# Substitutions in an antibody Fv against a Gilliamella DUF7336 domain-containing protein

Target sequence: MQKIYYLYHVRYEDTDDEDVKVIGIYSSRKQAKLAIERMKKKPGFIDFPDDFQIIQDVINREGWLEGFVTC

Starting Fv: VH: EVQLVQSGAEVKKPGESLNISCKASGYDITDYRIAWVRQLPGKGLEWMGIIRPLKGDTRYSPSFQGQVTISADKSISTAYLQWRSLKASDSAVYYCARDLGILRAFDLWGRGTLVTVSS VL: QSVLTQPPSVSGAPGQRVTISCAGSSSNIGAGNDFYWYQQLPGTAPKLLIYGNSYRLSGVPDRFSGSKSGTSASLAITGLQAEDEADYYCQSVDYSGGRLRVFGTGTKVTVL

Structure prediction before any mutation:
Amino acid sequence: MQKIYYLYHVRYEDTDDEDVKVIGIYSSRKQAKLAIERMKKKPGFIDFPDDFQIIQDVINREGWLEGFVTC
Amino acid sequence: EVQLVQSGAEVKKPGESLNISCKASGYDITDYRIAWVRQLPGKGLEWMGIIRPLKGDTRYSPSFQGQVTISADKSISTAYLQWRSLKASDSAVYYCARDLGILRAFDLWGRGTLVTVSS
Amino acid sequence: QSVLTQPPSVSGAPGQRVTISCAGSSSNIGAGNDFYWYQQLPGTAPKLLIYGNSYRLSGVPDRFSGSKSGTSASLAITGLQAEDEADYYCQSVDYSGGRLRVFGTGTKVTVL
Repeated sequence: MQKIYYLYHVRYEDTDDEDVKVIGIYSSRKQAKLAIERMKKKPGFIDFPDDFQIIQDVINREGWLEGFVTC
Repeated sequence: EVQLVQSGAEVKKPGESLNISCKASGYDITDYRIAWVRQLPGKGLEWMGIIRPLKGDTRYSPSFQGQVTISADKSISTAYLQWRSLKASDSAVYYCARDLGILRAFDLWGRGTLVTVSS
Repeated sequence: QSVLTQPPSVSGAPGQRVTISCAGSSSNIGAGNDFYWYQQLPGTAPKLLIYGNSYRLSGVPDRFSGSKSGTSASLAITGLQAEDEADYYCQSVDYSGGRLRVFGTGTKVTVL
């Protein structure tokens, strides 16, 4: 199976102030982790460096991208 | 290869403390969350709470707040569920499960730890 | 205190179709919530079958299908097989109390 990795940033997870951003889609967990290292030093993320999530999924499903963004 | 390995069954008396463990193997525990789920004999599944091993922060179901402590040691890829003083009503199977965070699903489960509390 | 109500049991003959309902409420679960389904074979840990209402986890047979209507969800099993005899749980998120994860009451599927 081909695997893809979604990278999210989620501030105030599981509260009424939860704020979810889609950062990108990567071909490997290593690439997603390298992206975390770049992003955590940027404005908007520097105060929340530990709030990234990598979600692995399977490439061969149509329409599923929209289902992962809803909170 | 990817699995959650739980500590073995426990037989305890009321009032005793207990700490059961859940070791993540084959993946980086800090990439995910660990939830604990209780199953009373002959009953359904109950979500107890969750921990982010990366940050160490927890959230509990109101039914379990103050009843148990969830913790993690990310250096050994292990989460814990702890009681300070067991009750007979704590007799159950306790599962740990990998919580996928924003996806809100539990995609990987430990085999469960049977806890028997009897006087 | 959110409740996801499932029938206690359903049964069917081999090859038949069974459905399992999971009823929530708009006050706690909300119409926008996703539903998830787990299978628990006798003596084993639960296993994720369906996430995001209708998406099968890799390796789950296509005879399992999920759907959602409003605050309710349904799991259908077609071509019922002996190994499908298990307990099934839905799960969702209760937004009224801090986004608690909530399991359904559980349904035992019996294969006749």

The target's site spans a strand surface (Y8, V10, V20, Q53, I55), an acidic loop (E13 to E18), a second loop around D50, helical R29 and K33, and a stretch from R61 to E66. Binder residues are marked VH or VL and numbered sequentially along each chain.

All structures and binding outcomes here are computed, not measured. Each mutant is built on, and compared with, the baseline: the best design so far.

## VH K to Y at position 55; VL Y to I at position 55

Is this mutant predicted to outperform the baseline at binding?

Result: Yes, and it becomes the baseline. VH Y55 keeps contact with target D50 but gives up the lysine's salt bridge to D51. VL I55 loses target W64 and only grazes N60. These losses do not explain the gain.

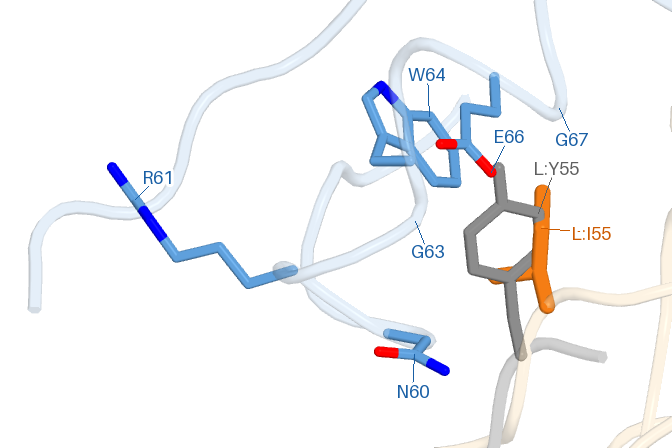
VL Y to I at position 55 near target N60 and W64, with the old side chain gray, the new orange and target residues blue. In every panel, a dashed line is a polar contact in that particular model; the text follows the consensus of the predictions, so the two can differ.

## VH Y to K at position 55, A to R at 105; VL Y to T at 95

Could you tell me whether these substitutions improve predicted affinity?

Result: Yes, it improves, and all three carry forward. The pose shifts, and VH K55 and R52 regain salt bridges to target D51. VH R105 makes no stable contact and VL T95 only brushes target D16, so credit is hard to assign.

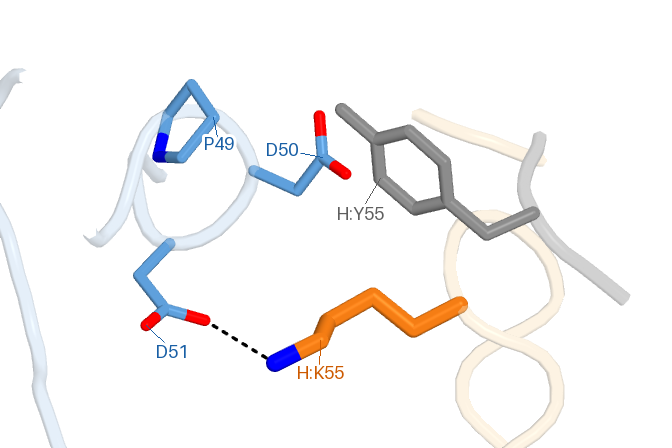
VH Y to K at position 55 beside target D50 and D51.

## VH L to T at position 54, L to F at 103; VL G to S at 97

True or false: this mutant is predicted to bind less tightly than the baseline.

Result: True, so it is dropped. VH F103 adds target Y8 to its I55 contact, but the smaller VH T54 nearly loses D50, a possible cost. VL 97 stays marginal to target D16.

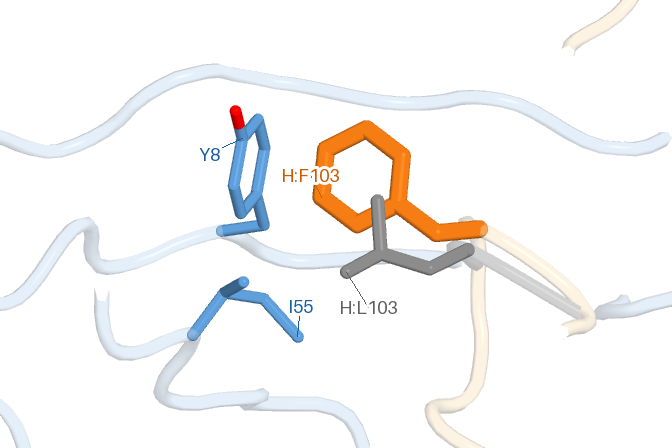
VH L to F at position 103 beside target Y8 and I55.

## VH R to F at position 33, L to I at 54, I to A at 102

Is this mutant expected to outperform the baseline?

Result: No, it underperforms badly, with no reliable pose. Phenylalanine cannot replace VH R33's salt bridge to target E13, and alanine is probably too small to cover Y8 and V10 as VH I102 does.

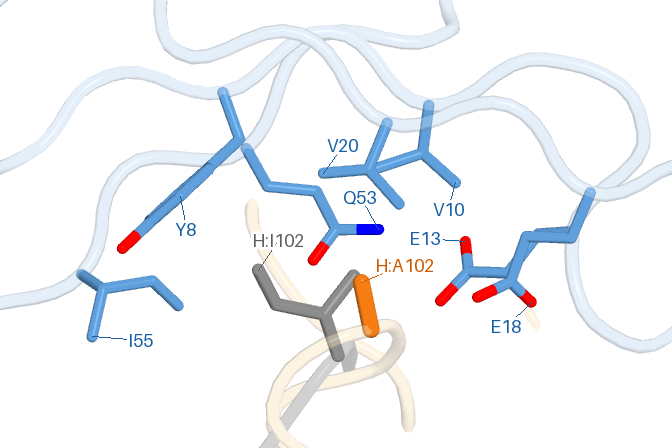
VH I to A at position 102 near target Y8, V10 and Q53.

## VH I to L at position 102, R to K at 104; VL L to R at 100

Do these substitutions improve modelled affinity?

Result: Yes, and this is the new baseline. VH L102 keeps target Y8, V10 and the backbone hydrogen bond to Q53, and reaches hydrophobic V20. VH K104 preserves salt bridges to target D14 and E18, while VL R100 makes no lasting contact. No single cause is isolated.

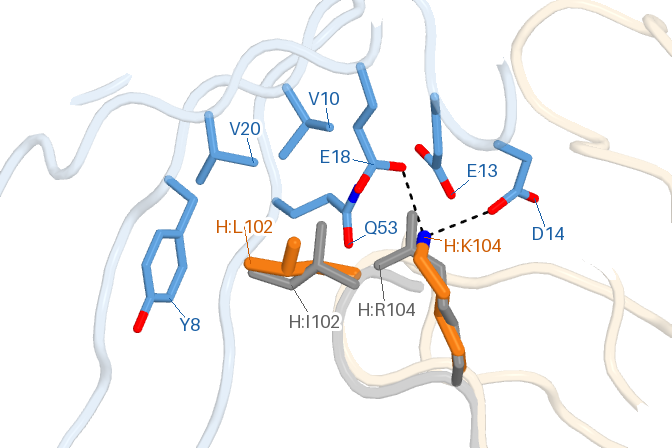
VH I to L at position 102 and R to K at 104 near target V20, D14 and E18.

## VH L to I at position 54; VL I to Y at 55

True or false: predicted binding is weaker than the baseline's.

Result: False; it is roughly equal, and the baseline stays. VH I54 still rests against target D50. VL Y55 extends its contact from target R61 to E62 and G63, without evident benefit.

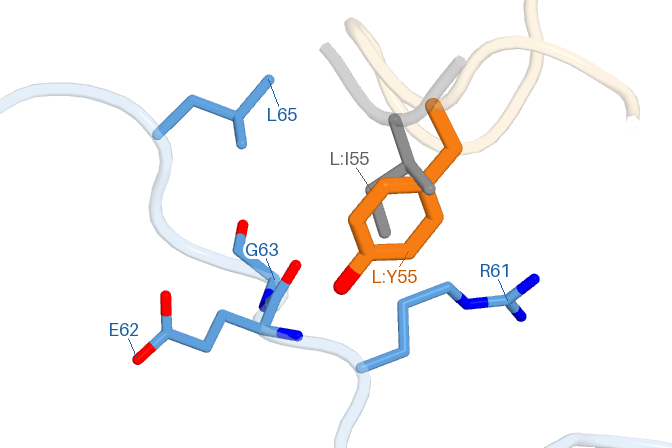
VL I to Y at position 55 beside target R61, E62 and G63.

## VH L to I at position 102; VL Y to W at 51, R to K at 99

Does this mutant outperform the baseline in predicted binding?

Result: No, they perform alike, so nothing changes. VH I102 covers the same hydrophobic patch and slightly more. VL W51 replaces a hydrogen bond to target R61 with packing, and VL K99 moves a salt bridge from target D16 to E18. These look like even trades.

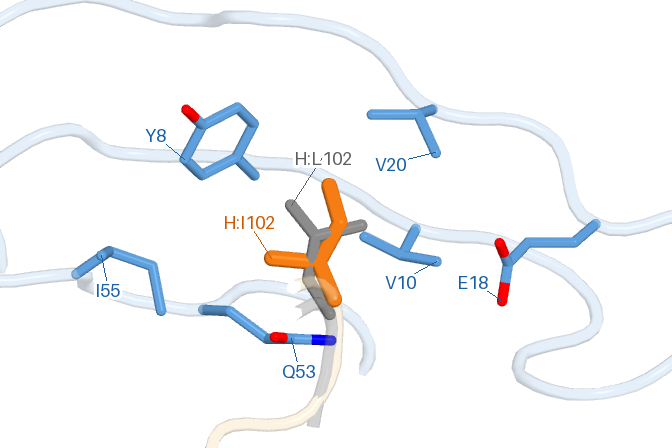
VH L to I at position 102 against target Y8, V10 and V20.

## VL Y to M at position 51, G to N at 98, R to Y at 101

Could you say whether computed affinity improves?

Result: No, it drops sharply, and the baseline stands. VL loses hydrogen bonds to target R61 (from 51) and D16 (from the backbone of 98). Uncharged VL Y101 also forfeits the salt bridge to target D14. Any of these may matter.

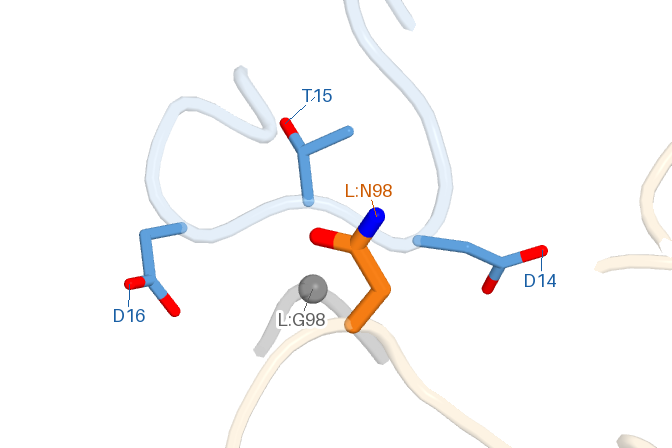
VL G to N at position 98 beside target D14, T15 and D16.

## VH K to P at position 55; VL I to L at 55, T to H at 95

True or false: this mutant is expected to bind less tightly.

Result: False; binding is about equal, and the baseline remains. VH P55 touches target D50 without the D51 salt bridge, suggesting that bridge is dispensable. VL L55 moves from target R61 to G63, and VL 95 still only skims D16.

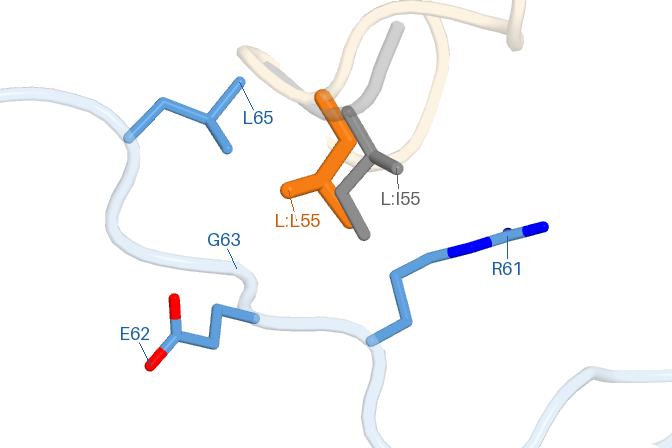
VL I to L at position 55 near target R61 and G63.

## VH K to Y at position 55; VL G to S at 30

Is this mutant predicted to outperform the baseline?

Result: Yes, and both substitutions are kept. VL S30 supplies a hydroxyl that glycine lacks and hydrogen-bonds to target D16. VH Y55 again drops the D51 salt bridge, while VH R52 turns to the target's D50 backbone and VH R59 pairs with D14. Either substitution could be responsible.

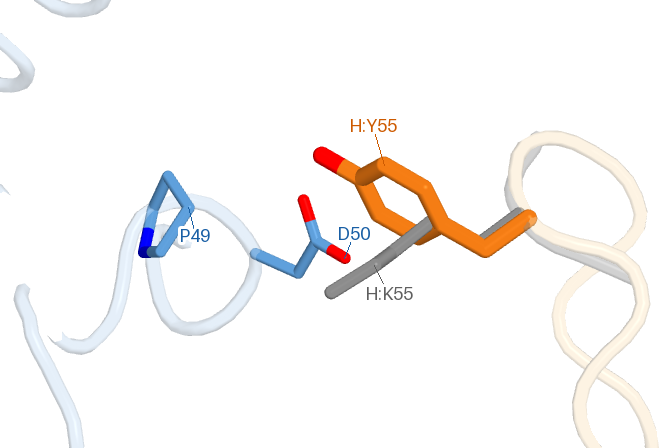
VH K to Y at position 55 near target P49 and D50, with the old binder overlaid on the new pose.

## VH Y to K at position 55; VL V to I at 93, T to N at 95

Do these substitutions raise predicted affinity?

Result: No, it falls steeply, and they are discarded. VH K55 recovers target D51, but VL 93 leaves D14, VL 95 gives up its hold on D14, T15 and D16, and VL S30 loses D16. Since VH K55 also appears in improved mutants, the disrupted VL contacts are the likelier cause.

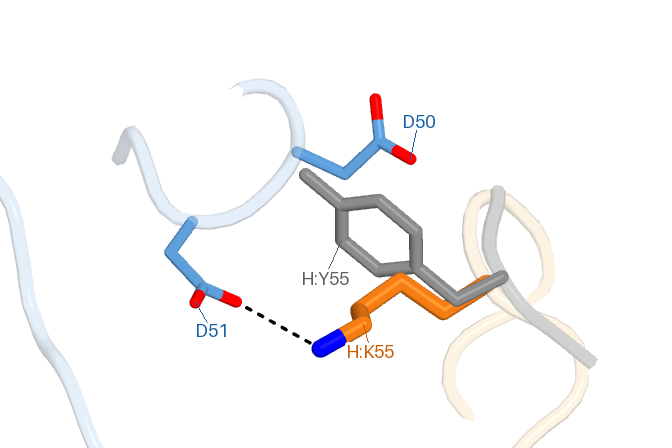
VH Y to K at position 55 near target D50 and D51, with the old binder overlaid on the new pose.

## VH D to Q at position 31; VL R to Y at 101

True or false: modelled binding is weaker than the baseline's.

Result: True, far weaker, with no dependable pose. Both substitutions remove a complementary charge: VH D31 pairs with target R29 and K33, and VL R101 with D14. Their effects cannot be separated.

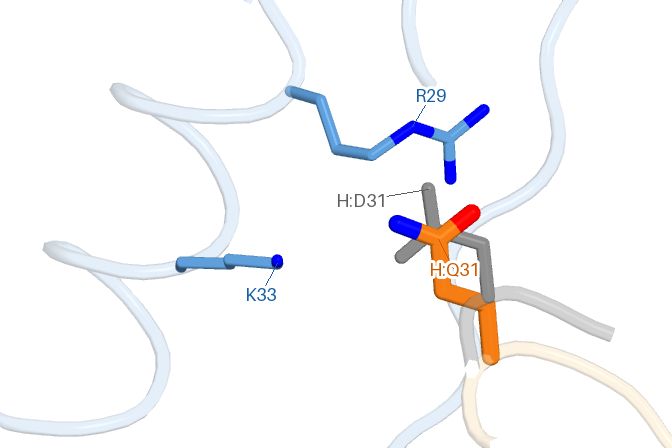
VH D to Q at position 31 near target R29 and K33.

## VH R to Y at position 33, Y to W at 55; VL Y to N at 51

Is this mutant expected to bind better than the baseline?

Result: No, it does far worse. VH Y33 trades a salt bridge to target E13 for hydrogen bonds to E13 and Q53, and VH W55 adds one to D50's backbone. VL 51 stays peripheral to target R61. The new bonds apparently cannot offset VL S30, V93 and T95 losing acidic-loop contacts.

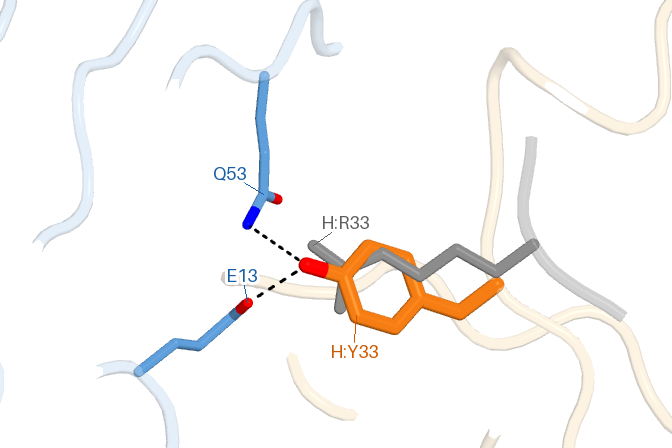
VH R to Y at position 33 beside target E13 and Q53.

## VH L to I at position 103; VL D to G at 94

Could you tell me whether predicted affinity improves?

Result: No, it drops greatly. VH I103 keeps target I55, and VL 94 loses only a faint touch on D14. Yet VL S30, V93 and T95 again lose acidic-loop contacts, perhaps because VL D94 supports its own loop's shape.

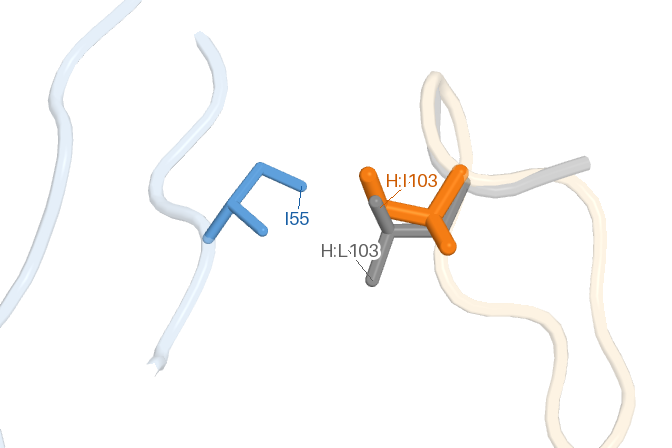
VH L to I at position 103 beside target I55.

## VH G to H at position 101; VL S to N at 30

True or false: this mutant is predicted to bind less tightly.

Result: True, by a wide margin, and no trustworthy pose emerges. VH G101 lies close to target E13 and Q53, where histidine may not fit. Asparagine may also spoil VL S30's hydrogen bond to target D16.

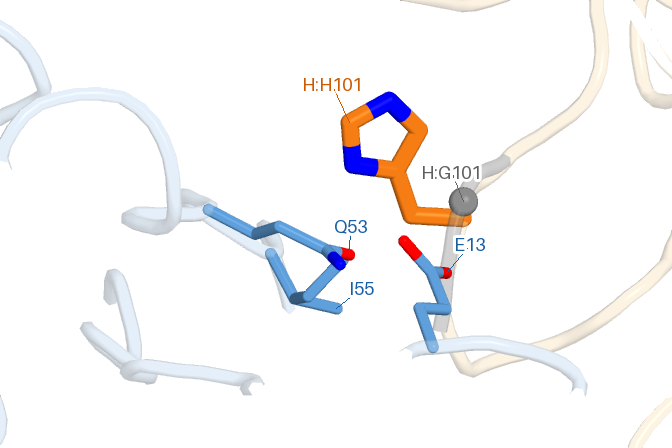
VH G to H at position 101 near target E13 and Q53.

## VH R to E at position 52, K to R at 104; VL D to R at 94

Does this mutant outperform the baseline in modelled binding?

Result: No, it falls far short, and the pose moves. VH E52 loses the hydrogen bond to target D50's backbone and brings negative charge toward an acidic surface. VH R104 keeps both salt bridges, so seems less suspect. Replacing VL D94 again coincides with lost contacts at VL 30, 93 and 95.

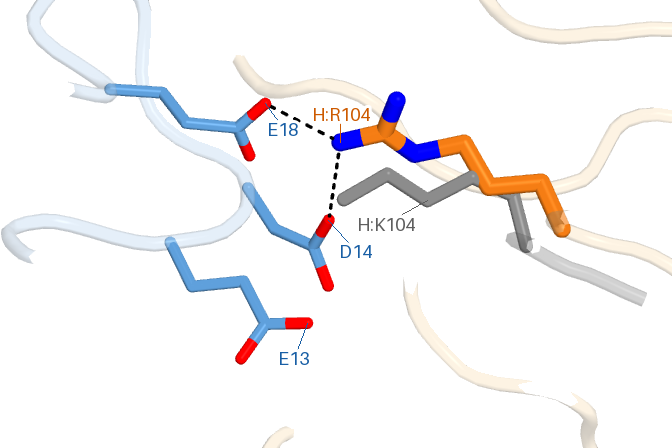
VH K to R at position 104 beside target D14 and E18.

## VH D to Y at position 31, R to K at 33, Y to K at 55

Do these substitutions improve computed affinity?

Result: No, it drops heavily. In a shifted pose, VH K33 pairs with target E13 and D14, and VH K55 with D51. However, VH Y31 forfeits salt bridges to target R29 and K33, and VL S30 loses D16, plausibly outweighing those gains.

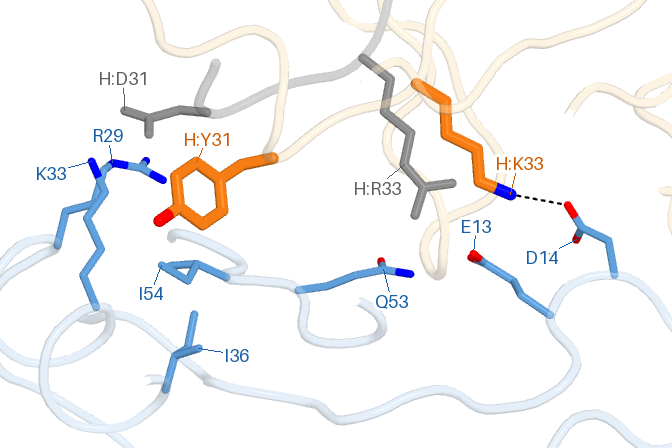
VH D to Y at position 31 and R to K at 33 near target R29, K33, E13 and D14.

## The best design and what the target wants

The best design is the mutant that introduces VL S30, predicted to bind far better than the start. It carries VH Y55, L102, K104 and R105, with VL S30, I55, T95 and R100.

Final Fv: VH: EVQLVQSGAEVKKPGESLNISCKASGYDITDYRIAWVRQLPGKGLEWMGIIRPLYGDTRYSPSFQGQVTISADKSISTAYLQWRSLKASDSAVYYCARDLGLLKRFDLWGRGTLVTVSS VL: QSVLTQPPSVSGAPGQRVTISCAGSSSNISAGNDFYWYQQLPGTAPKLLIYGNSIRLSGVPDRFSGSKSGTSASLAITGLQAEDEADYYCQSVDTSGGRRRVFGTGTKVTVL

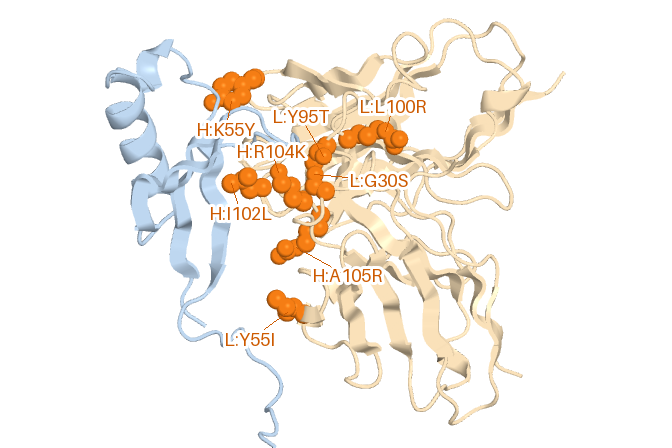
The final complex, with the target pale blue, the binder pale orange and side chains that differ from the start as orange spheres.

The predictions favor positive charges facing the target's E13, D14 and E18 (VH R33, R59 and K104, and VL R101), and an acidic VH D31 facing R29 and K33. Leucine or isoleucine at VH 102 suits the target's Y8, V10 and V20, with VH L103 against I55. Small hydroxyl side chains at VL 30 and 95 hydrogen-bond to target D16, while VL V93 nestles against D14. Position 55 in either chain appears more tolerant.

Because substitutions come in groups, the cautions are inferences. The predictions disfavor neutralizing VH D31, VH R33 or VL R101, reversing VH R52's charge, shrinking VH 102, enlarging VH G101 and replacing VL D94. Extra contacts elsewhere do not appear to make up for loosening VL's hold on the target's acidic loop.